Reshaping a minibinder for an antirestriction protein

The binder covers a largely helical surface of an antirestriction protein from Enterobacteriaceae, where exposed leucine, proline, phenylalanine and methionine side chains lie among polar and charged ones. It has 63 residues and meets this surface with its second and third helices. All structures and binding effects here are computed, and none is measured.

Target: MSTTLDHCDATLLQGAQRLTFLPDLFSTDFMRSEATVYAYAGRFCEGYQGGMWQFYRLPAGGGFMVPELDAGTVMFSQPGNWFEQEVSAEVAGIIITALVLNHRSFHHDHHDQEELCRHFCRRYQQLMDFVNTHPDAGVIYRALD

Starting binder: NEIEEGAAELVEEMKKRFGDRLSEEFLEAIYVFFVVGLKKDPSEKYKKMLVDYMDKKLKYYLK

A model of the two together, with the target as the first chain:
């Protein structure tokens, strides 16, 4: 039995801690991965206009990004997965981070970048292990299907 | 070594640009950022990308 993660174990990063988060999460692909996160937010989050994102680190490694949204919620629409529903900023951020990790892992595999592919798969698994204990796991899984 | 010296030079560049706005904690994080990046790709092109990226993030985070 491996370690079971608690849904409240994510740590919000502050100040200087933020500077190394994206390279740790996305390795050398971090500039493109960050841009993809923002592109997905624009595509899937109704009314997204940019702004600050919060970074959460997971104790098992990796983490996720969460957009700061004025209302605290957003209509999230991903027609490719037949998903459209209002979700919290946290849930939206988890879904977007998971999508980027998953989609770019296939990108790295397709381009024969084995180390990057392995890294993204590891970060994805770490995030999904956290999701498995999350109270909104069902919603998150439906969005990722 | 060469990567650590390069990272230290880049930290001094950031210190020159932002001055006292960079706490010791920020300087340490910036150093780690450059070391990790240069270890993975030490090319001058990537180094410039790292510098431009960090400059942009610090301008945004320190305002």
């Amino acid at each position: 039995m491996s370690t079971t993660l608690d849904h409240c174990d994510a740590t919000l990063l502050q100040g200087a801690q933020r500077l190394t988060f994206l390279p740790d999460l996305f390795s050398t692909d971090f500039m493109r991965s960050e841009a993809t996160v923002y592109a997905y937010a624009g595509r899937f989050c109704e009314g997204y206009q940019g702004g600050m994102w919060q970074f959460y680190r997971l104790p098992a490694g990796g983490g996720f990004m969460v957009p700061e949204l004025d209302a605290g919620t957003v209509m999230f629409s991903q027609p490719g997965n037949w998903f459209e529903q209002e979700v919290s900023a946290e849930v939206a951020g988890i879904i977007i981070t998971a999508l980027v990790l998953n989609h770019r892992s296939f990108h790295h595999d397709h381009h024969d970048q084995e180390e990057l592919c392995r890294h993204f798969c590891r970060r994805y698994q770490q995030l999904m292990d956290f999701v498995n204990t999350h109270p909104d796991a069902g919603v998150i899984y439906r969005a990722l299907d | 070594n060469e990567i650590e010296e390069g990272a230290a030079e880049l930290v001094e560049e950031m210190k020159k640009r932002f001055g006292d706005r960079l706490s010791e904690e920020f300087l340490e994080a910036i150093y780690v950022f450059f070391v990790v990046g240069l270890k993975k790709d030490p090319s001058e092109k990537y180094k410039k990308m790292l510098v431009d990226y960090m400059d942009k993030k610090l301008k945004y985070y320190l305002k």

Each mutant is made from, and compared with, the best design so far, called the incumbent. Residues belong to the binder unless marked as the target's.

Problem: Phe33 rests on target Pro23 and Phe30, Leu50 on target Phe30, and Tyr61 on target Arg18 and Leu19. What follows from changing Phe33 to Met, Leu50 to Lys and Tyr61 to Glu?

Solution: The mutant comes out far behind in the prediction, with no reliable placement on the target. Losing two rings and bringing charges to nonpolar contacts could each contribute.

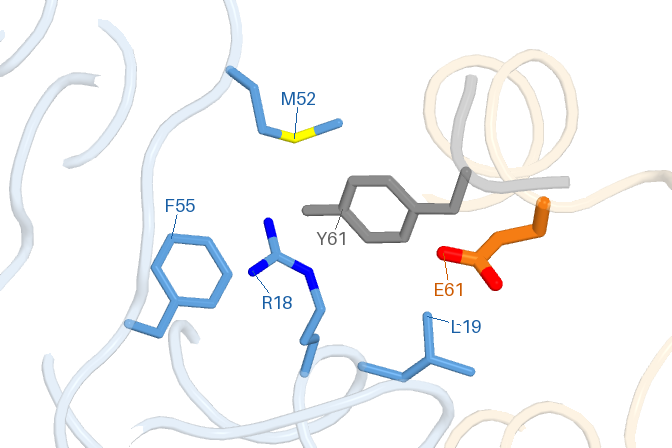
Tyr61 to Glu, overlaid on the incumbent's pose, with the old side chain gray, the new one orange and target Arg18, Leu19, Met52 and Phe55 blue. These views use one predicted model apiece and draw its polar contacts as dashes; the text follows the consensus of the predictions, so the two can differ.

Problem: Ala29 lies against target Ala16 and Leu19, Lys40 hydrogen-bonds to target Ser27 and touches target Thr28, and Lys57 forms a salt bridge with target Glu34. How do Ala29 to Val, Lys40 to Thr and Lys57 to Arg fare?

Solution: The modelled interface deteriorates sharply, and no dependable complex emerges. Arginine keeps the charge, so suspicion falls on valine and threonine, whose branched side chains suit helices less well.

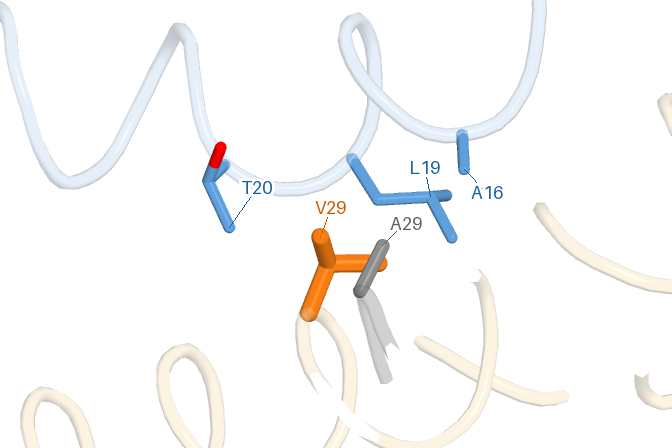
Ala29 to Val, with target Ala16, Leu19 and Thr20.

Problem: Leu58 packs against target Leu19. What does Leu58 to His do?

Solution: It is expected to reduce affinity. Histidine holds no steady contact, probably because its polar ring is a poor partner for leucine. Lys40 also loses its hydrogen bond, though Tyr61 gains target Phe55.

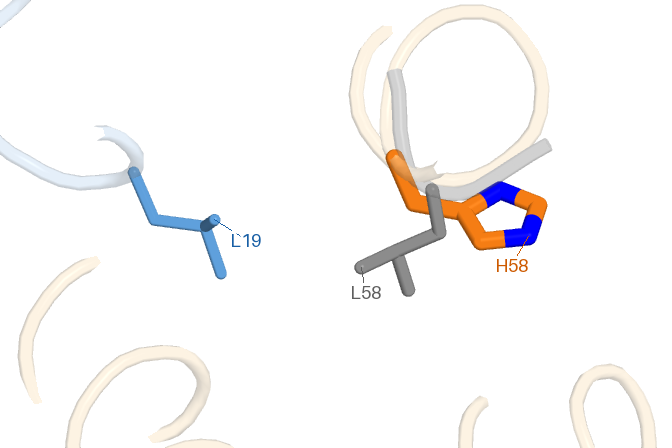
Leu58 to His, with target Leu19.

Problem: Glu25 touches target Ala16, and Phe26 covers target Gly15, Ala16 and Leu19. Met54 also meets that leucine. What about Glu25 to Arg, Phe26 to Gly and Met54 to Trp?

Solution: This mutant underperforms badly in silico, and its position is uncertain. Glycine removes a broad packing surface and tends to loosen helices, while tryptophan may crowd its neighbours.

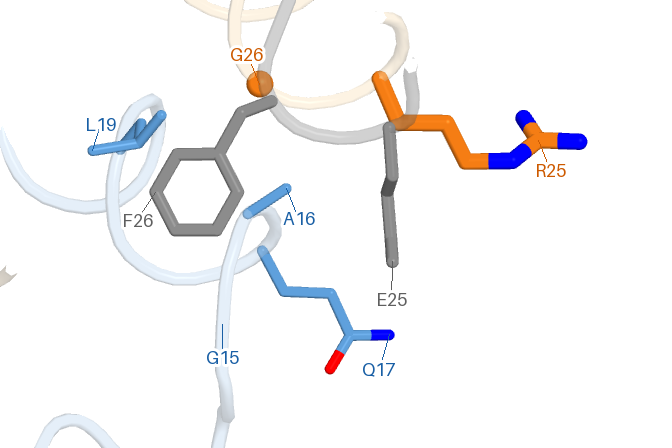
Phe26 to Gly and Glu25 to Arg, with target Gly15, Ala16, Gln17 and Leu19.

Problem: Tyr53 lies across target Phe30, Met31 and Glu34, hydrogen-bonding to the last. What happens with Tyr53 to Trp, plus Phe33 to Leu and Met54 to Lys at the nonpolar contacts already described?

Solution: The prediction puts it far behind. Trp53 loses target Glu34, Leu33 loses target Phe30, and Lys54 finds no lasting partner. Phe26 and Ala29 also leave target Ala16. The cost is plausibly shared between thinner packing and the missing hydroxyl.

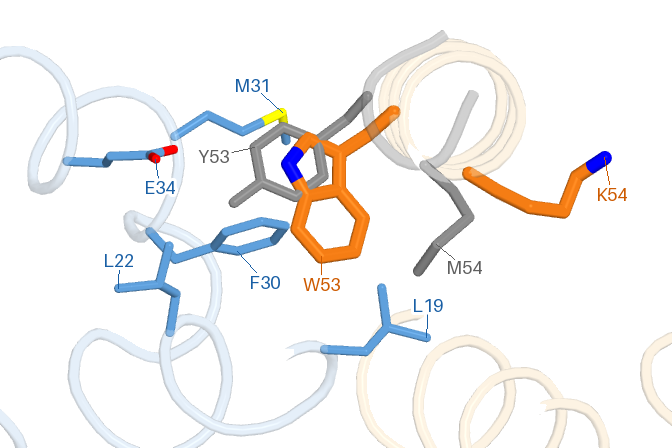
Tyr53 to Trp and Met54 to Lys, with target Leu19, Leu22, Phe30, Met31 and Glu34.

Problem: Leu50 sits against target Phe30. What is the effect of Leu50 to Arg alone?

Solution: A large drop in affinity is predicted. Arginine makes no persistent contact, and Lys40 loses its hydrogen bond. A charge that needs water seems ill suited to this greasy patch.

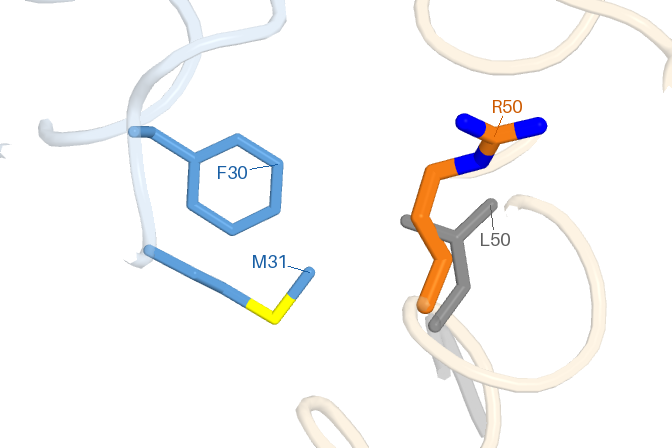
Leu50 to Arg, with target Phe30 and Met31.

Problem: Met49 touches target Met31, Leu50 target Phe30, and Tyr61 target Arg18 and Leu19. How does a mutant with Met49 to Val, Leu50 to Phe and Tyr61 to Trp compare?

Solution: The modelled interface improves, and this becomes the incumbent. Val49 and Phe50 both meet target Met31, while Trp61 extends to target Met52 and Phe55. Val36 now engages target Pro23, Thr28 and Phe30. Broader nonpolar packing may outweigh the loss of Lys40's hydrogen bond, but no single change can take the credit.

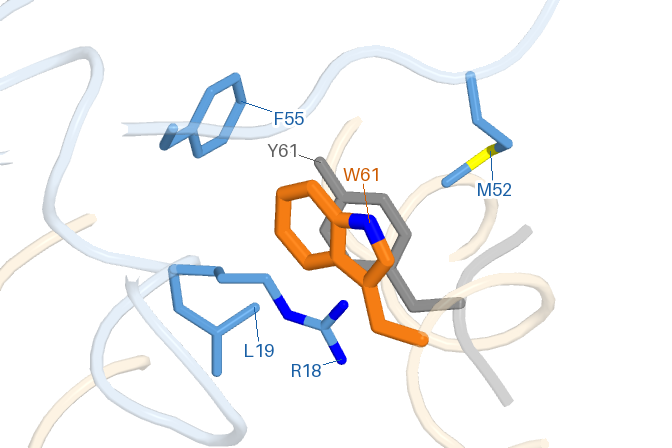
Tyr61 to Trp, with target Arg18, Leu19, Met52 and Phe55.

Problem: Val36 nestles among target Pro23, Thr28 and Phe30. What comes of Val36 to His?

Solution: The mutant underperforms by a wide margin in silico. Histidine retains only target Pro23, suggesting that it is too bulky or polar for this niche.

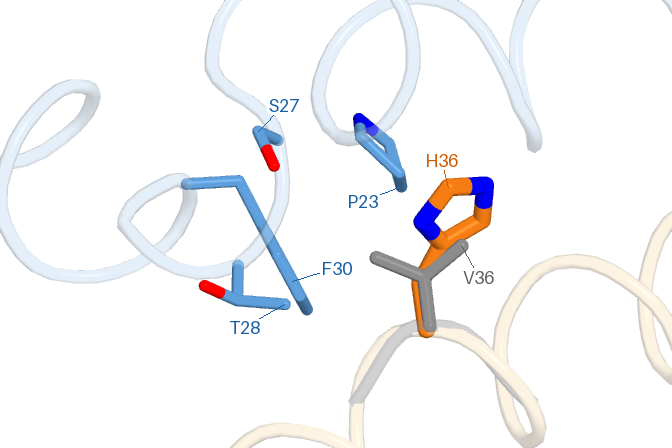
Val36 to His, with target Pro23, Ser27, Thr28 and Phe30.

Problem: Glu25 touches target Ala16, Lys57 pairs with target Glu34, and Tyr60 leans on target Met52. What do Glu25 to Gln, Lys57 to Leu and Tyr60 to Arg bring?

Solution: They come out behind in the prediction. Gln25 and Arg60 keep the same partners, but Leu57 merely grazes target Leu19, and Tyr53 slips off target Phe30. The lost salt bridge is the likeliest cause.

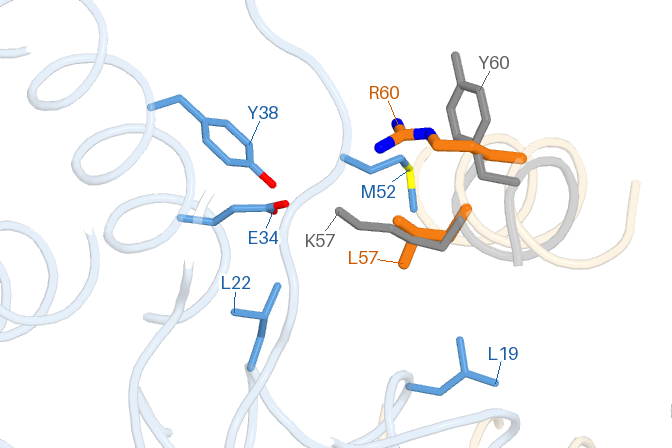
Lys57 to Leu and Tyr60 to Arg, with target Leu19, Leu22, Glu34, Tyr38 and Met52.

Problem: Phe26 spans target Gly15, Ala16 and Leu19. What does Phe26 to Tyr do?

Solution: The change is expected to enhance affinity and is carried forward. Tyrosine keeps the ring and the same partners, with no new hydrogen bond to the target, so the contacts leave the gain unexplained.

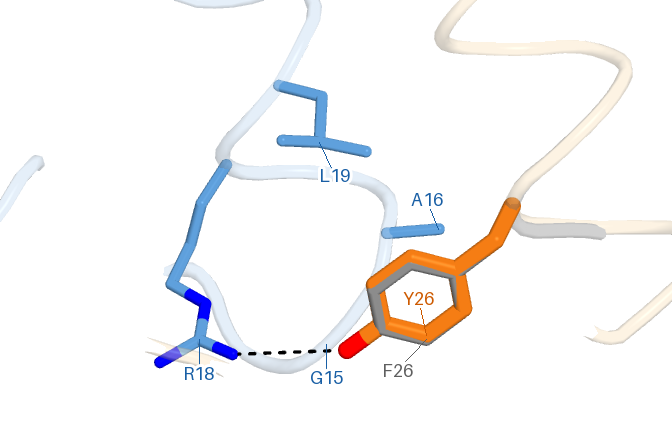
Phe26 to Tyr, with target Gly15, Ala16, Arg18 and Leu19.

Problem: Glu25 meets target Ala16, Phe33 target Pro23 and Phe30, and Lys40 target Thr28. Where do Glu25 to Asn, Phe33 to Tyr and Lys40 to Asn leave the design?

Solution: Far behind, in the prediction. Asn25 only brushes target Ala16, yet Asn40 keeps its partner and Tyr33 adds target Leu19. Contacts explain little here; a buried hydroxyl or asparagine's weak helix preference may be costly.

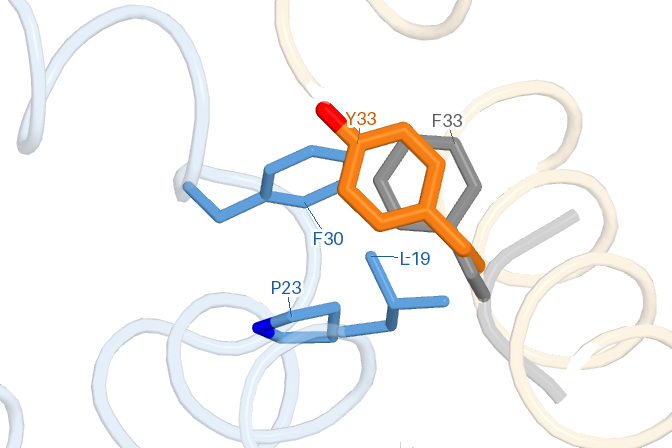
Phe33 to Tyr, with target Leu19, Pro23 and Phe30.

Problem: Pro42, in a loop, has no steady target contact. Phe50 touches target Met31, and Trp61 target Arg18, Leu19 and Phe55. What follows from Pro42 to Val, Phe50 to Leu and Trp61 to Tyr?

Solution: This mutant outperforms the incumbent in silico and replaces it. Val42 makes no lasting contact, Leu50 just skims target Phe30 and Met31, Tyr61 gives up target Phe55, and Val36 leaves target Thr28 and Phe30. Thinner packing cannot explain the gain, which may arise within the binder itself.

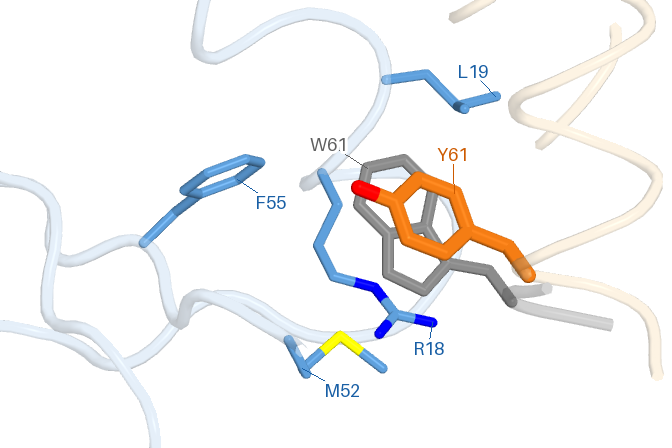
Trp61 to Tyr, with target Arg18, Leu19, Met52 and Phe55.

Problem: Tyr26, Ala29 and Met54 all meet target Leu19. The first two also touch target Ala16, and Tyr26 reaches target Gly15. What about Tyr26 to Met, Ala29 to Gln and Met54 to Leu?

Solution: The prediction is about level, so the incumbent stays. Gln29 adds a hydrogen bond to target Thr20, perhaps offsetting Met26's loss of target Gly15 and Leu54's fainter contact.

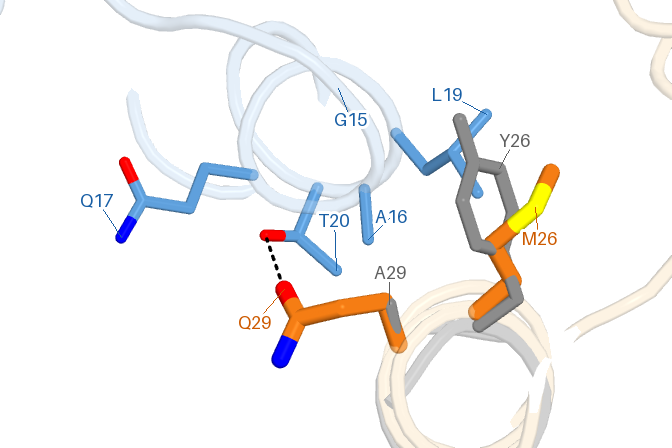
Ala29 to Gln and Tyr26 to Met, with target Gly15, Ala16, Gln17, Leu19 and Thr20.

Problem: Val32 rests on target Thr20, Phe33 on target Pro23 and Phe30, and Lys57 bridges to target Glu34. How do Val32 to Arg, Phe33 to Ser and Lys57 to Thr fare?

Solution: The modelled interface deteriorates severely, leaving no trustworthy arrangement. Removing the central ring and the salt bridge together probably takes away too much, and arginine may crowd valine's spot.

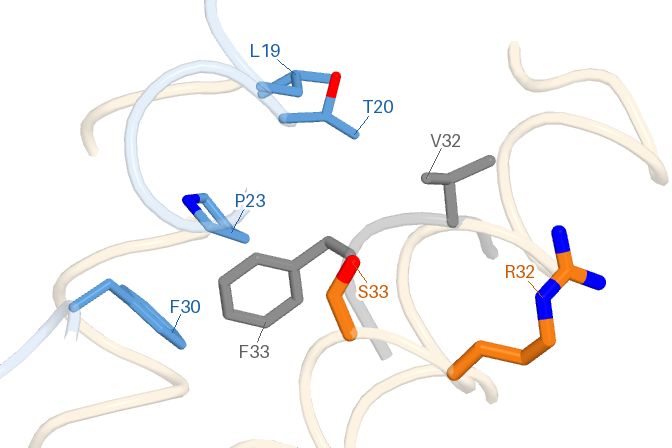
Phe33 to Ser and Val32 to Arg, with target Leu19, Thr20, Pro23 and Phe30.

Problem: Ala29 touches target Ala16 and Leu19, Phe33 target Pro23 and Phe30, and Tyr53 target Phe30, Met31 and Glu34. What results from Ala29 to Gln, Phe33 to Leu and Tyr53 to Pro?

Solution: The mutant falls far behind in silico and cannot be placed with confidence. Both rings on target Phe30 are gone, and proline probably distorts the third helix.

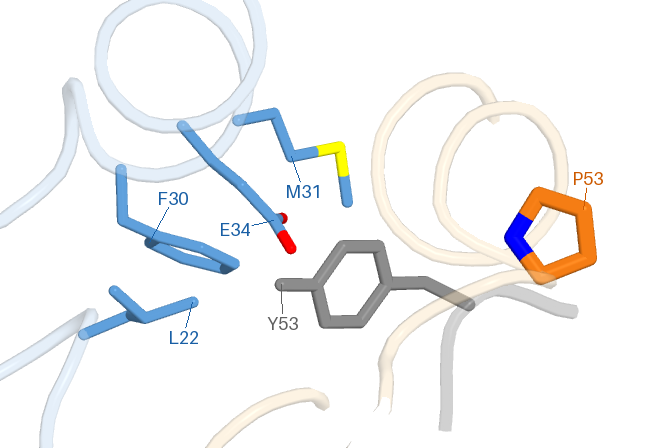
Tyr53 to Pro, overlaid on the incumbent's pose, with target Leu22, Phe30, Met31 and Glu34.

Problem: Phe33 covers target Pro23 and Phe30, Leu50 skims target Phe30 and Met31, and Tyr61 meets target Arg18 and Leu19. What of Phe33 to Met, Leu50 to Tyr and Tyr61 to Leu?

Solution: They are expected to reduce affinity greatly, with no convincing complex. A ring at position 50 was tolerated earlier, which points tentatively to the rings lost at 33 and 61.

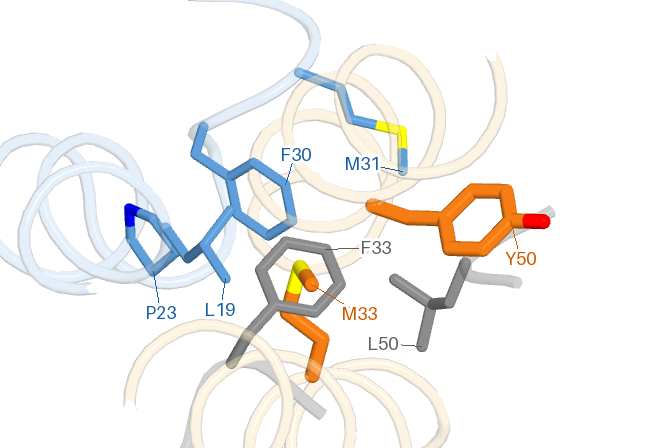
Phe33 to Met and Leu50 to Tyr, overlaid on the incumbent's pose, with target Leu19, Pro23, Phe30 and Met31.

Problem: Ala29 lies on target Ala16 and Leu19, Gly37 grazes target Phe30, and Lys40 touches target Thr28. What happens with Ala29 to Gln, Gly37 to Tyr and Lys40 to Glu?

Solution: The mutant underperforms heavily in silico. Gln29 again bonds to target Thr20, Glu40 keeps its partner, and Tyr37 hydrogen-bonds to the backbone of target Pro23 and Ser27. However, Val32 and Val36 lose their contacts, so the new ring may wedge the helix away.

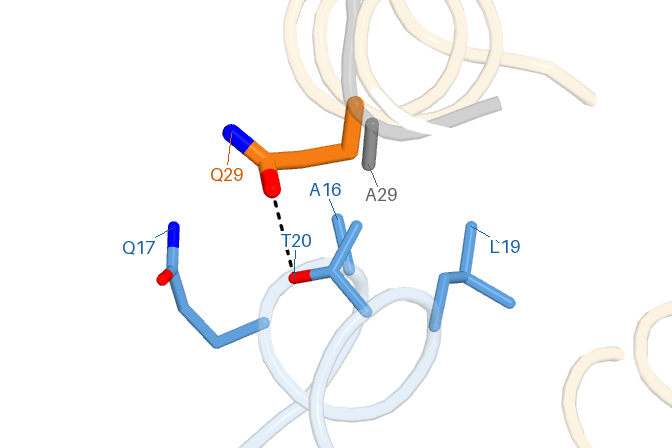
Ala29 to Gln, with target Ala16, Gln17, Leu19 and Thr20.

The best design overall carries Phe26 to Tyr, Pro42 to Val and Met49 to Val. It comes out far ahead of the start in the prediction, with a confidently modelled interface.

Final binder: NEIEEGAAELVEEMKKRFGDRLSEEYLEAIYVFFVVGLKKDVSEKYKKVLVDYMDKKLKYYLK

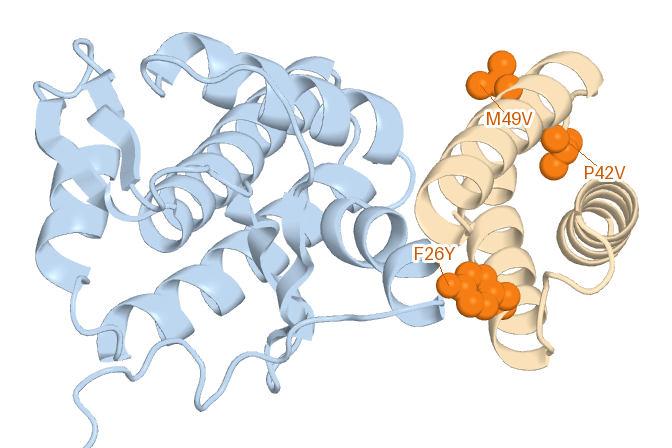
The final complex, with the target pale blue, the binder pale orange and side chains that differ from the start as orange spheres.

The predictions favor nonpolar cover for target Leu19, supplied by binder Tyr26, Ala29, Ile30, Met54, Leu58 and Tyr61. At position 26, tyrosine is preferred to phenylalanine. Around target Pro23, Phe30 and Met31, they favor Phe33, a compact Val36 and nonpolar side chains at 49 and 50. Every mutant replacing Phe33 falls far behind, although each carries other changes too. Target Glu34 appears best served by the hydroxyl of Tyr53 and the positive charge of Lys57.

The clearest things to avoid, each tested alone, are arginine at 50 and histidine at 36 or 58. Combined changes also argue against glycine at 26, bulk at 37, proline at 53 and losing the ring at 61. On this surface, added contacts alone do not ensure a better prediction.